Editing an antibody Fv against an HxlR-type protein

The target is an HTH hxlR-type domain-containing protein from Pseudomonadota.

Target sequence: MDLTTSNDRIRHVFGECRRVAPVLARVGDKWSVLVIMALIDGPCRFNALKRRIDGISQQMLTRVLKLLERDGMVTRTTYPTNPPQVEYALTELGLSLSEPVMALGSWVRGNIDRIEDARERYDGRVGAGPA

Starting Fv, with VH and VL each numbered sequentially: VH: QVQLVQSGAEVKKPGSSVKVSCKASGYTFDYYFDNWVRQAPGQGLEWMGRVFPYLGFTDYAEKFKKRVTITADKSTSTAYMELSSLRSEDTAVYYCARRLMRQKYFDYWGQGTLVTVSS VL: EIVLTQSPDFQSVTPKEKVTITCSANSAEAYVYWYQQKPDQSPKLWVHGASKRASGVPSRFSGSGSGTDFTLTINSLEAEDAATYYCHHLEGTVSTFGGGTKVEIK

In silico complex, binder last:
């Protein structure tokens, strides 16, 4: 693929968009990323995941787990206890996202002061709107 | 064939340190948690801590947190547990045990390393 | 922190009789795995909490779990079953073992 011109780079991205965009949306989704990071240490039950991820609703956690399972990043196991216990775990594919997620987090931590300073300057110029 | 082979028995004086090795073979070392469990004579099993070689993450039981260091060398597929400031009550058999990230149990254990702390 | 309490500490049992070992957790979130350890040997994974046996484990062994209570059962004790049995729970990164139950013949 020749990506030396701006137009070629845009066409490359759009040509792959239908296949790639849903997966990129997963990596860019705060809740999906937090679920992946919460499962690194091992299998985890729904309520334990909900407690580990501050602020996530039950409905959001359910949706995210289904999407991650559909993408092959998470598996779900039912144990035959009474009542039955369900646990979620990362697949190898799901674990492989932990490295790029950690790299992104590292970049944010390294630049957060610069970003906040820029935000304050912007808000001071435009007279920050409501909320 | 999965194997965890530990270094040999050691005799140590109080106040010194011990470093036990655990050489893994027959599996992809990086993707398994290496756990350390000790057993004093006639006593039960006591978890000490673990390392995840893939990400380099460690965690330690609160009791040992100030005295234990667990490391992994991916190039040699070997984990290490170092316990410092040894006391006579640290006399025990020390085991390494592996856990797959998708599991909550230790499926293979090393043969154990007897560490004797005596003055 | 999860605490696992095993009962009894010790059982001496006539061959062919039933053995029952319990492991009680201080949390309903617990799920345990059972290990068998013979003298001078490493522990071996033996039974998954609620009934699944590890490879090579005789069918006379079974597990069950309800709420905070987990049970390891040996339907008909054999001589080679004399050992110490431990329950184990993993919570996040932390592993906890029960105190163990020693099973002897006679």
């Amino acid at each position: 693929m020749d990506l030396t011109t701006s137009n070629d780079r845009i066409r490359h991205v759009f040509g792959e968009c239908r296949r790639v965009a849903p997966v990129l949306a997963r990596v860019g989704d705060k809740w999906s990323v937090l679920v992946i990071m919460a499962l690194i240490d091992g299998p985890c039950r729904f309520n334990a995941l909900k407690r580990r991820i501050d602020g996530i609703s039950q409905q959001m956690l359910t949706r995210v787990l289904k999407l991650l399972e559909r993408d092959g990043m998470v598996t779900r196991t039912t144990y035959p206890t009474n009542p039955p216990q369900v646990e979620y775990a990362l697949t190898e594919l799901g674990l492989s996202l932990s490295e790029p997620v950690m790299a992104l987090g590292s970049w944010v931590r390294g630049n957060i002061d610069r970003i906040e300073d820029a935000r304050e300057r912007y808000d001071g110029r435009v007279g920050a709107g409501p909320a | 064939q999965v194997q965890l082979v530990q270094s040999g028995a050691e005799v140590k004086k109080p106040g010194s340190s011990v470093k036990v090795s655990c050489k893994a073979s027959g599996y992809t070392f990086d993707y398994y948690f290496d756990n350390w469990v000790r057993q004093a004579p006639g006593q039960g099993l006591e978890w000490m801590g673990r390392v995840f070689p893939y990400l380099g993450f460690t965690d330690y039981a609160e009791k040992f947190k100030k005295r234990v260091t667990i490391t992994a060398d991916k190039s040699t597929s070997t984990a290490y547990m170092e316990l410092s400031s040894l006391r006579s009550e640290d006399t025990a058999v020390y085991y390494c045990a592996r856990r797959l990230m998708r599991q909550k149990y230790f499926d293979y254990w090393g043969q154990g390393t007897l560490v004797t702390v005596s003055s | 922190e999860i605490v696992l309490t095993q009962s009894p500490d010790f059982q001496s049992v006539t061959p062919k009789e039933k053995v029952t070992i319990t492991c009680s957790a201080n949390s309903a979130e617990a799920y345990v795995y059972w290990y068998q350890q013979k003298p001078d040997q490493s522990p071996k994974l033996w039974v998954h909490g609620a009934s699944k046996r590890a490879s090579g484990v005789p069918s006379r062994f079974s597990g069950s779990g309800s709420g905070t209570d987990f049970t390891l059962t040996i339907n008909s004790l054999e001589a080679e079953d004399a050992a110490t049995y431990y329950c184990h729970h993993l919570e996040g990164t932390v592993s906890t073992f029960g105190g163990g139950t020693k099973v002897e013949i006679k």

Every structure and binding outcome described here is a computational prediction, not a measurement.

1. VH R102V replaces an arginine that rests against target Ala89 and Leu90. Would one expect this mutant to bind less well than the parent sequence? Prediction: Yes, weaker binding is anticipated. Val102 keeps Ala89 but loses Leu90, and a new hydrogen bond from VH Lys104 to the backbone of target Pro43 does not compensate. A short, branched side chain probably lacks the reach this site needs.

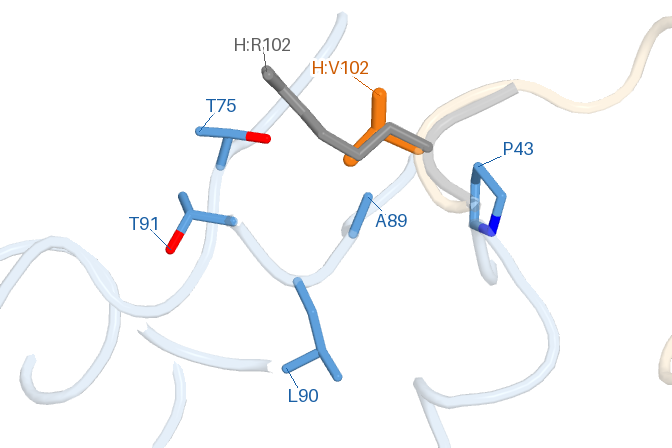
VH R102V near target Pro43, Ala89 and Leu90, with the old side chain gray, the new one orange and target residues blue. The close-ups each come from a single predicted structure, whose polar contacts are dashed; the text counts only contacts that most of the models share.

2. This mutant combines VH F57L and M101F with VL E29D and T93P. VH Phe57 lies against target Ile40 and Met102, and VH Met101 against Leu90 and Leu95. VL Glu29 pairs with target Arg45, and VL Thr93 touches Asp41. Briefly, what do these edits do to binding? Prediction: They impair it. No reliable complex emerges, so no single edit can be blamed, though shrinking Phe57 or stiffening a loop with proline could be costly.

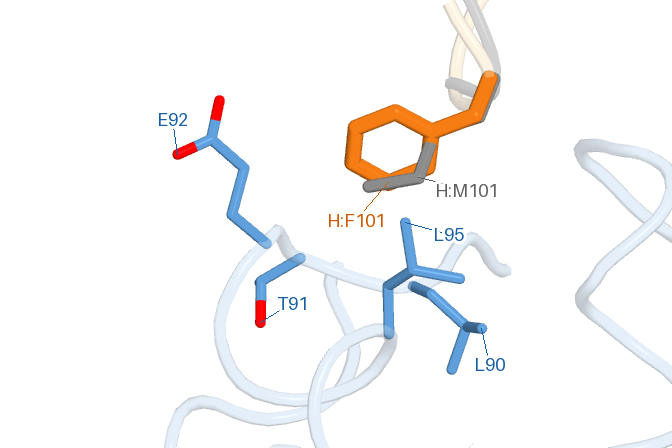
VH M101F overlaid on the parent's pose, with target Leu90, Thr91, Glu92 and Leu95.

3. VL E29D alone shortens a glutamate that holds target Arg45 through a salt bridge and a backbone hydrogen bond. Does the mutant gain or lose affinity? Prediction: Neither; affinity is about conserved. Asp29 keeps the hydrogen bond and moves its salt bridge to target Arg51. With both arginines nearby, one charge pair apparently substitutes for another. The parent sequence stands.

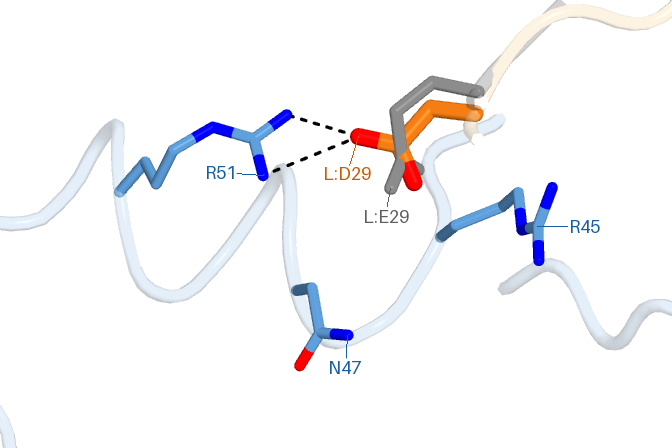
VL E29D with target Arg45, Asn47 and Arg51.

4. VL S51T adds a methyl group to a serine that only grazes target Pro80. How does the mutant compare with the parent sequence? Prediction: It binds comparably. Thr51 stays just as peripheral, while VL Ala50 loses its contact with target Thr81. This edge of the interface seems to tolerate small shifts, and the edit is not kept.

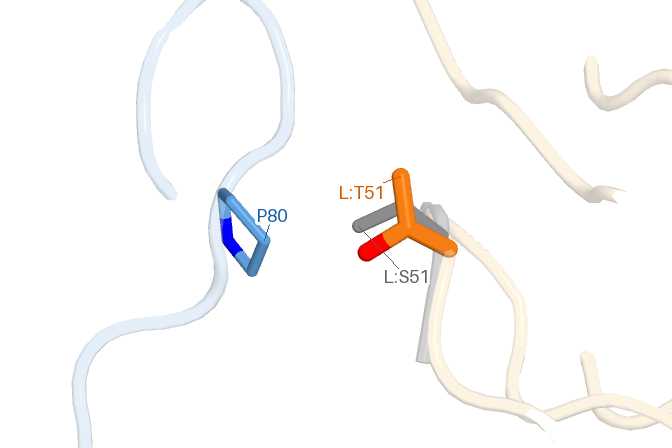
VL S51T beside target Pro80.

5. VH R102I comes with VL L90I, E91D and G92L. VH Arg102 contacts target Ala89 and Leu90, while the VL residues, all in CDR-L3, lightly brush target Asp41, Arg52 or both. Would one anticipate weaker binding than with the parent sequence? Prediction: Yes, far weaker. The complex is too uncertain to read contacts from. Isoleucine may share valine's drawback at VH 102, and replacing a flexible glycine may distort CDR-L3, but these effects cannot be separated.

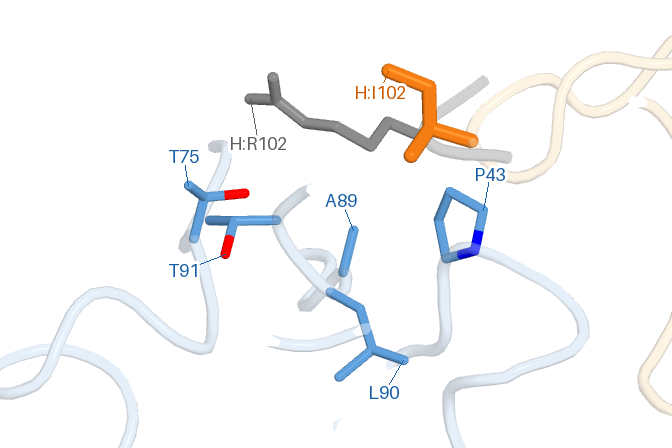
VH R102I near target Pro43, Ala89 and Leu90.

6. Here the edits are VH F33D and R99Y with VL A28P and L90I. VH Phe33 presses on target Asp41, VH Arg99 hydrogen-bonds to its backbone, and VL Leu90 skims it. VL Ala28 has a backbone hydrogen bond with target Arg45. What is the effect on binding? Prediction: It is severely impaired, and the Fv finds no dependable placement. Adding a negative charge and removing a positive one beside target Asp41 plausibly creates repulsion, although neither edit is tested alone.

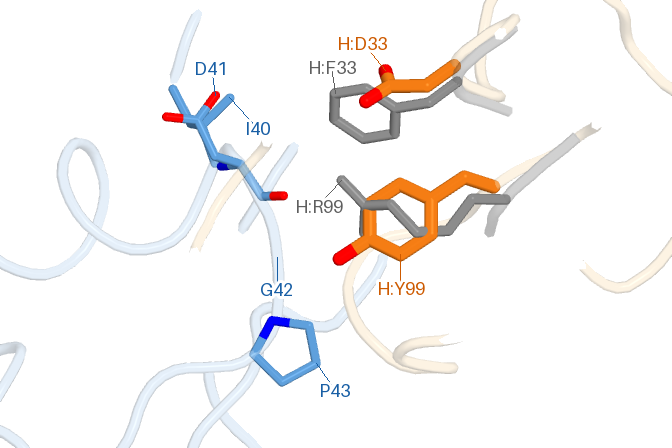
VH F33D and R99Y overlaid on the parent's pose, with target Ile40, Asp41, Gly42 and Pro43.

7. VH Q103H changes a CDR-H3 glutamine in glancing contact with target Pro43. Is affinity gained or lost relative to the parent sequence? Prediction: It is gained. His103 also only grazes Pro43, so the contacts do not explain the improvement. A ring here may help shape the loop. This mutant becomes the parent sequence.

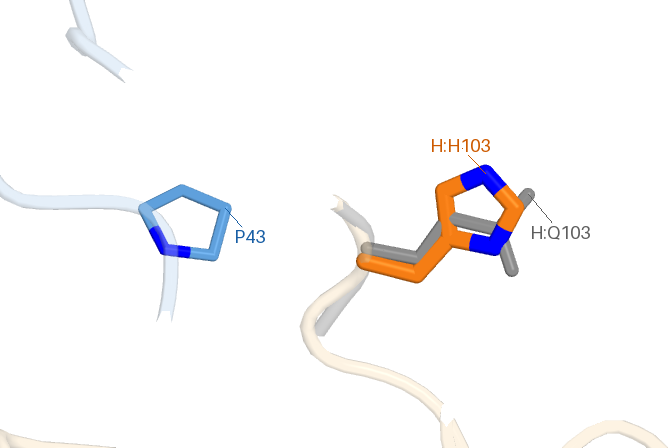
VH Q103H beside target Pro43.

8. VL E29D returns, now alongside VH His103. In this parent sequence, VL Glu29 has a backbone hydrogen bond with target Arg45 and a salt bridge with Arg51. Following the edit, how does binding compare? Prediction: The mutant binds better. Asp29 keeps Arg51, gives up the hydrogen bond and settles against target Ala48. VH Phe33 shifts from target Asp41 to Ile40, VH Met101 also reaches Ile40, and VH Arg50 gains a hydrogen bond to the Asp41 backbone. The shorter acid may let the Fv seat more snugly, a benefit that seems to depend on background, given mutant 3. The edit is carried forward.

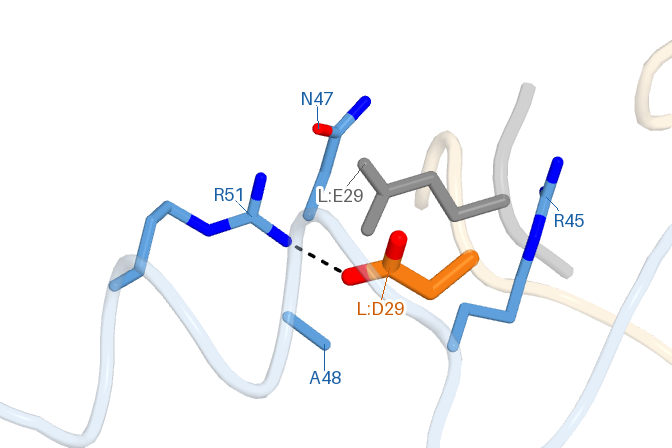
VL E29D with target Arg45, Asn47, Ala48 and Arg51.

9. VL A30P alters an alanine whose backbone hydrogen-bonds to target Gln85. Should one expect this mutant to bind less well than the parent sequence? Prediction: Yes, weaker binding is expected. Pro30 keeps that bond, VL Asp29 gains a salt bridge with target Arg45, and VH Phe33 regains Asp41. However, VL Ala28 loses its hydrogen bond with Arg45, as does VH Arg50 with the Asp41 backbone. This mixed exchange does not clearly explain the loss; proline may constrain CDR-L1 unfavorably.

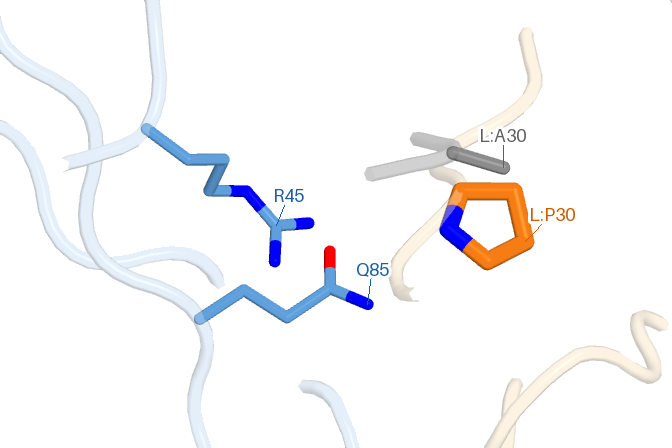
VL A30P with target Arg45 and Gln85.

10. VL A28L enlarges an alanine that meets target Arg45 through a backbone hydrogen bond. In short, what happens to binding? Prediction: There is no clear effect. Leu28 preserves the bond and adds no packing, which suggests its side chain has little to reach. VH Arg50 loses its hydrogen bond to the target Asp41 backbone at no evident cost. The parent sequence is unchanged.

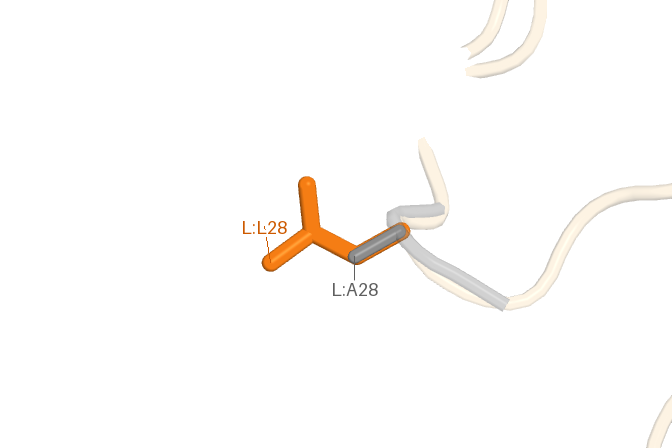
VL A28L, with no target residue near enough to be drawn.

11. VH F33L and R102T join VL D29I and Y31F. VH Phe33 sits on target Ile40, and VH Arg102 now only skims Pro43, Ala89, Leu90 and Glu92. VL Asp29 engages target Ala48 and Arg51, while VL Tyr31 lies against Tyr79, Thr81 and Gln85. Does this mutant gain or lose affinity? Prediction: It loses a great deal, and no trustworthy pose is found. Removing the acid beside the target's arginines is one plausible cause, as is another branched residue at VH 102, but neither is isolated here.

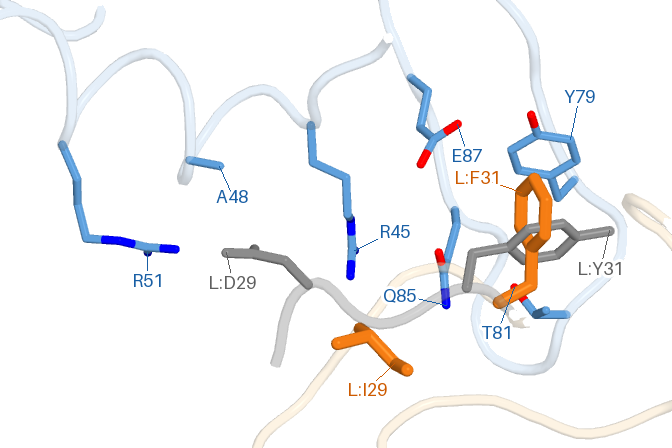
VL Y31F and D29I overlaid on the parent's pose, near target Arg45, Arg51, Tyr79 and Gln85.

12. This mutant carries VH F33Y, F57M and H103R with VL Y31N. VH Phe33 and Phe57 both touch target Ile40, Phe57 also covers Met102, and VH His103 brushes Pro43. VL Tyr31 rests on target Tyr79, Thr81 and Gln85. How does it compare with the parent sequence? Prediction: It binds far worse, with its position on the target unresolved. Losing the rings at VH 57 and VL 31 may remove too much nonpolar surface, though any of the edits could contribute.

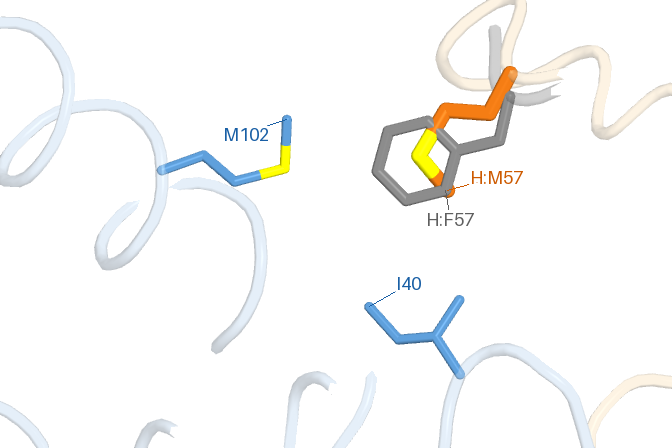
VH F57M overlaid on the parent's pose, with target Ile40 and Met102.

13. VH M101F is combined with VL A30L, Y31L and A50T. VH Met101 contacts target Ile40, Leu90 and Leu95. The VL Ala30 backbone bonds to target Gln85, VL Tyr31 touches Tyr79, Thr81 and Gln85, and VL Ala50 touches Thr81. Would one anticipate weaker binding than with the parent sequence? Prediction: No; one would anticipate better binding. VH Phe101 leaves Ile40 and spans target Leu90, Thr91, Glu92 and Leu95, with VH Tyr31 joining it on Glu92 and Leu95. VL Leu31 meets target Tyr79, Gln85 and Glu87, and VL Thr50 keeps Thr81. VL Leu30 gives up the Gln85 bond and merely grazes Arg45. VH Phe33 returns from Ile40 to Asp41, and the hydrogen bonds lost in mutant 9 vanish here too. Broader packing may outweigh them, but the credit belongs to the whole set, since M101F also appears in the weaker mutant 2. All four edits are carried forward.

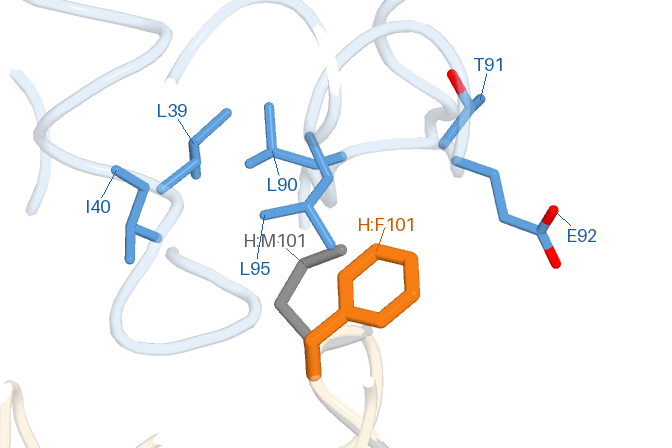
VH M101F with target Ile40, Leu90, Thr91, Glu92 and Leu95.

14. VH H103Y puts a larger ring in place of the histidine at the fringe of target Pro43. Briefly, what does it do to binding? Prediction: It has no clear effect. Tyr103 makes the same faint contact, so either ring seems acceptable and the extra bulk apparently adds nothing. His103 stays.

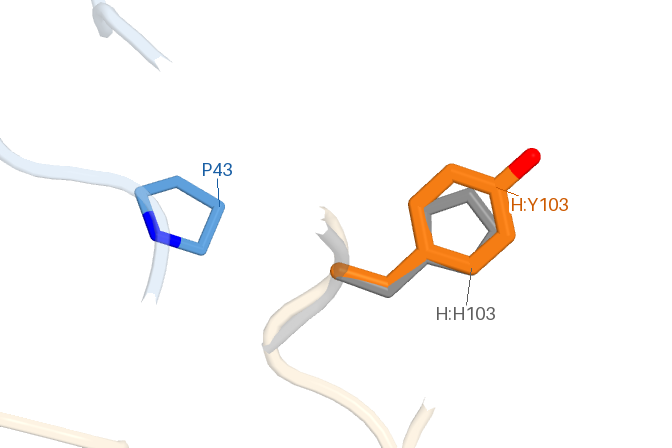
VH H103Y beside target Pro43.

The best design is mutant 13, which carries VH M101F and Q103H with VL E29D, A30L, Y31L and A50T. It is predicted to bind far better than the starting Fv, with a confidently modelled interface.

Final sequence: VH: QVQLVQSGAEVKKPGSSVKVSCKASGYTFDYYFDNWVRQAPGQGLEWMGRVFPYLGFTDYAEKFKKRVTITADKSTSTAYMELSSLRSEDTAVYYCARRLFRHKYFDYWGQGTLVTVSS VL: EIVLTQSPDFQSVTPKEKVTITCSANSADLLVYWYQQKPDQSPKLWVHGTSKRASGVPSRFSGSGSGTDFTLTINSLEAEDAATYYCHHLEGTVSTFGGGTKVEIK

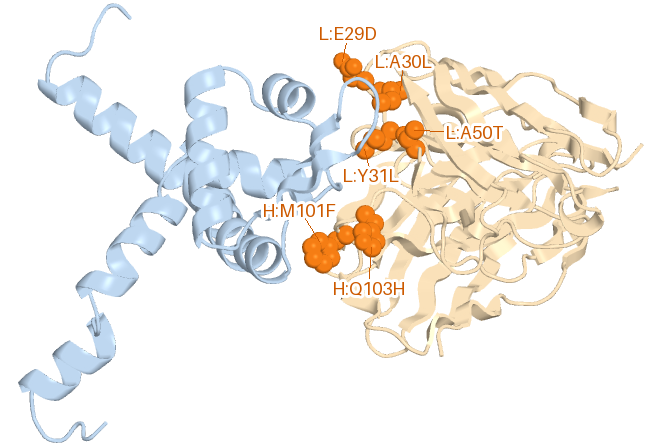
The whole final complex, with the target pale blue, the binder pale orange and side chains that differ from the start as orange spheres.

The predictions favor a binder that covers the target's nonpolar patch of Ile40, Leu90, Leu95 and Met102 with large hydrophobic side chains. Here these are VH Tyr31, Phe52, Tyr54, Leu55, Phe57 and Phe101, with Tyr54 also hydrogen-bonding to target Glu99. On the other side of the interface, VL Leu31 and Thr50 pack against the stretch containing target Tyr79, Thr81 and Gln85.

The predictions also favor matching charges around that packing. VH Arg50 and Arg99 engage target Asp41, and VH Lys104 pairs with Glu87. Acids suit the area around target Arg45 and Arg51: in the final model VL Glu91 forms those salt bridges, while VL Asp29 hydrogen-bonds with Gln85 and, through backbone, with Arg45. Histidine or tyrosine suits VH 103 despite little direct contact.

The clearest things to avoid, by these predictions, are valine at VH 102 and proline at VL 30. More acid near target Asp41, where VH Asp59 already sits close, and the loss of VH Phe33 or Phe57 look risky too, though that evidence comes only from combined edits.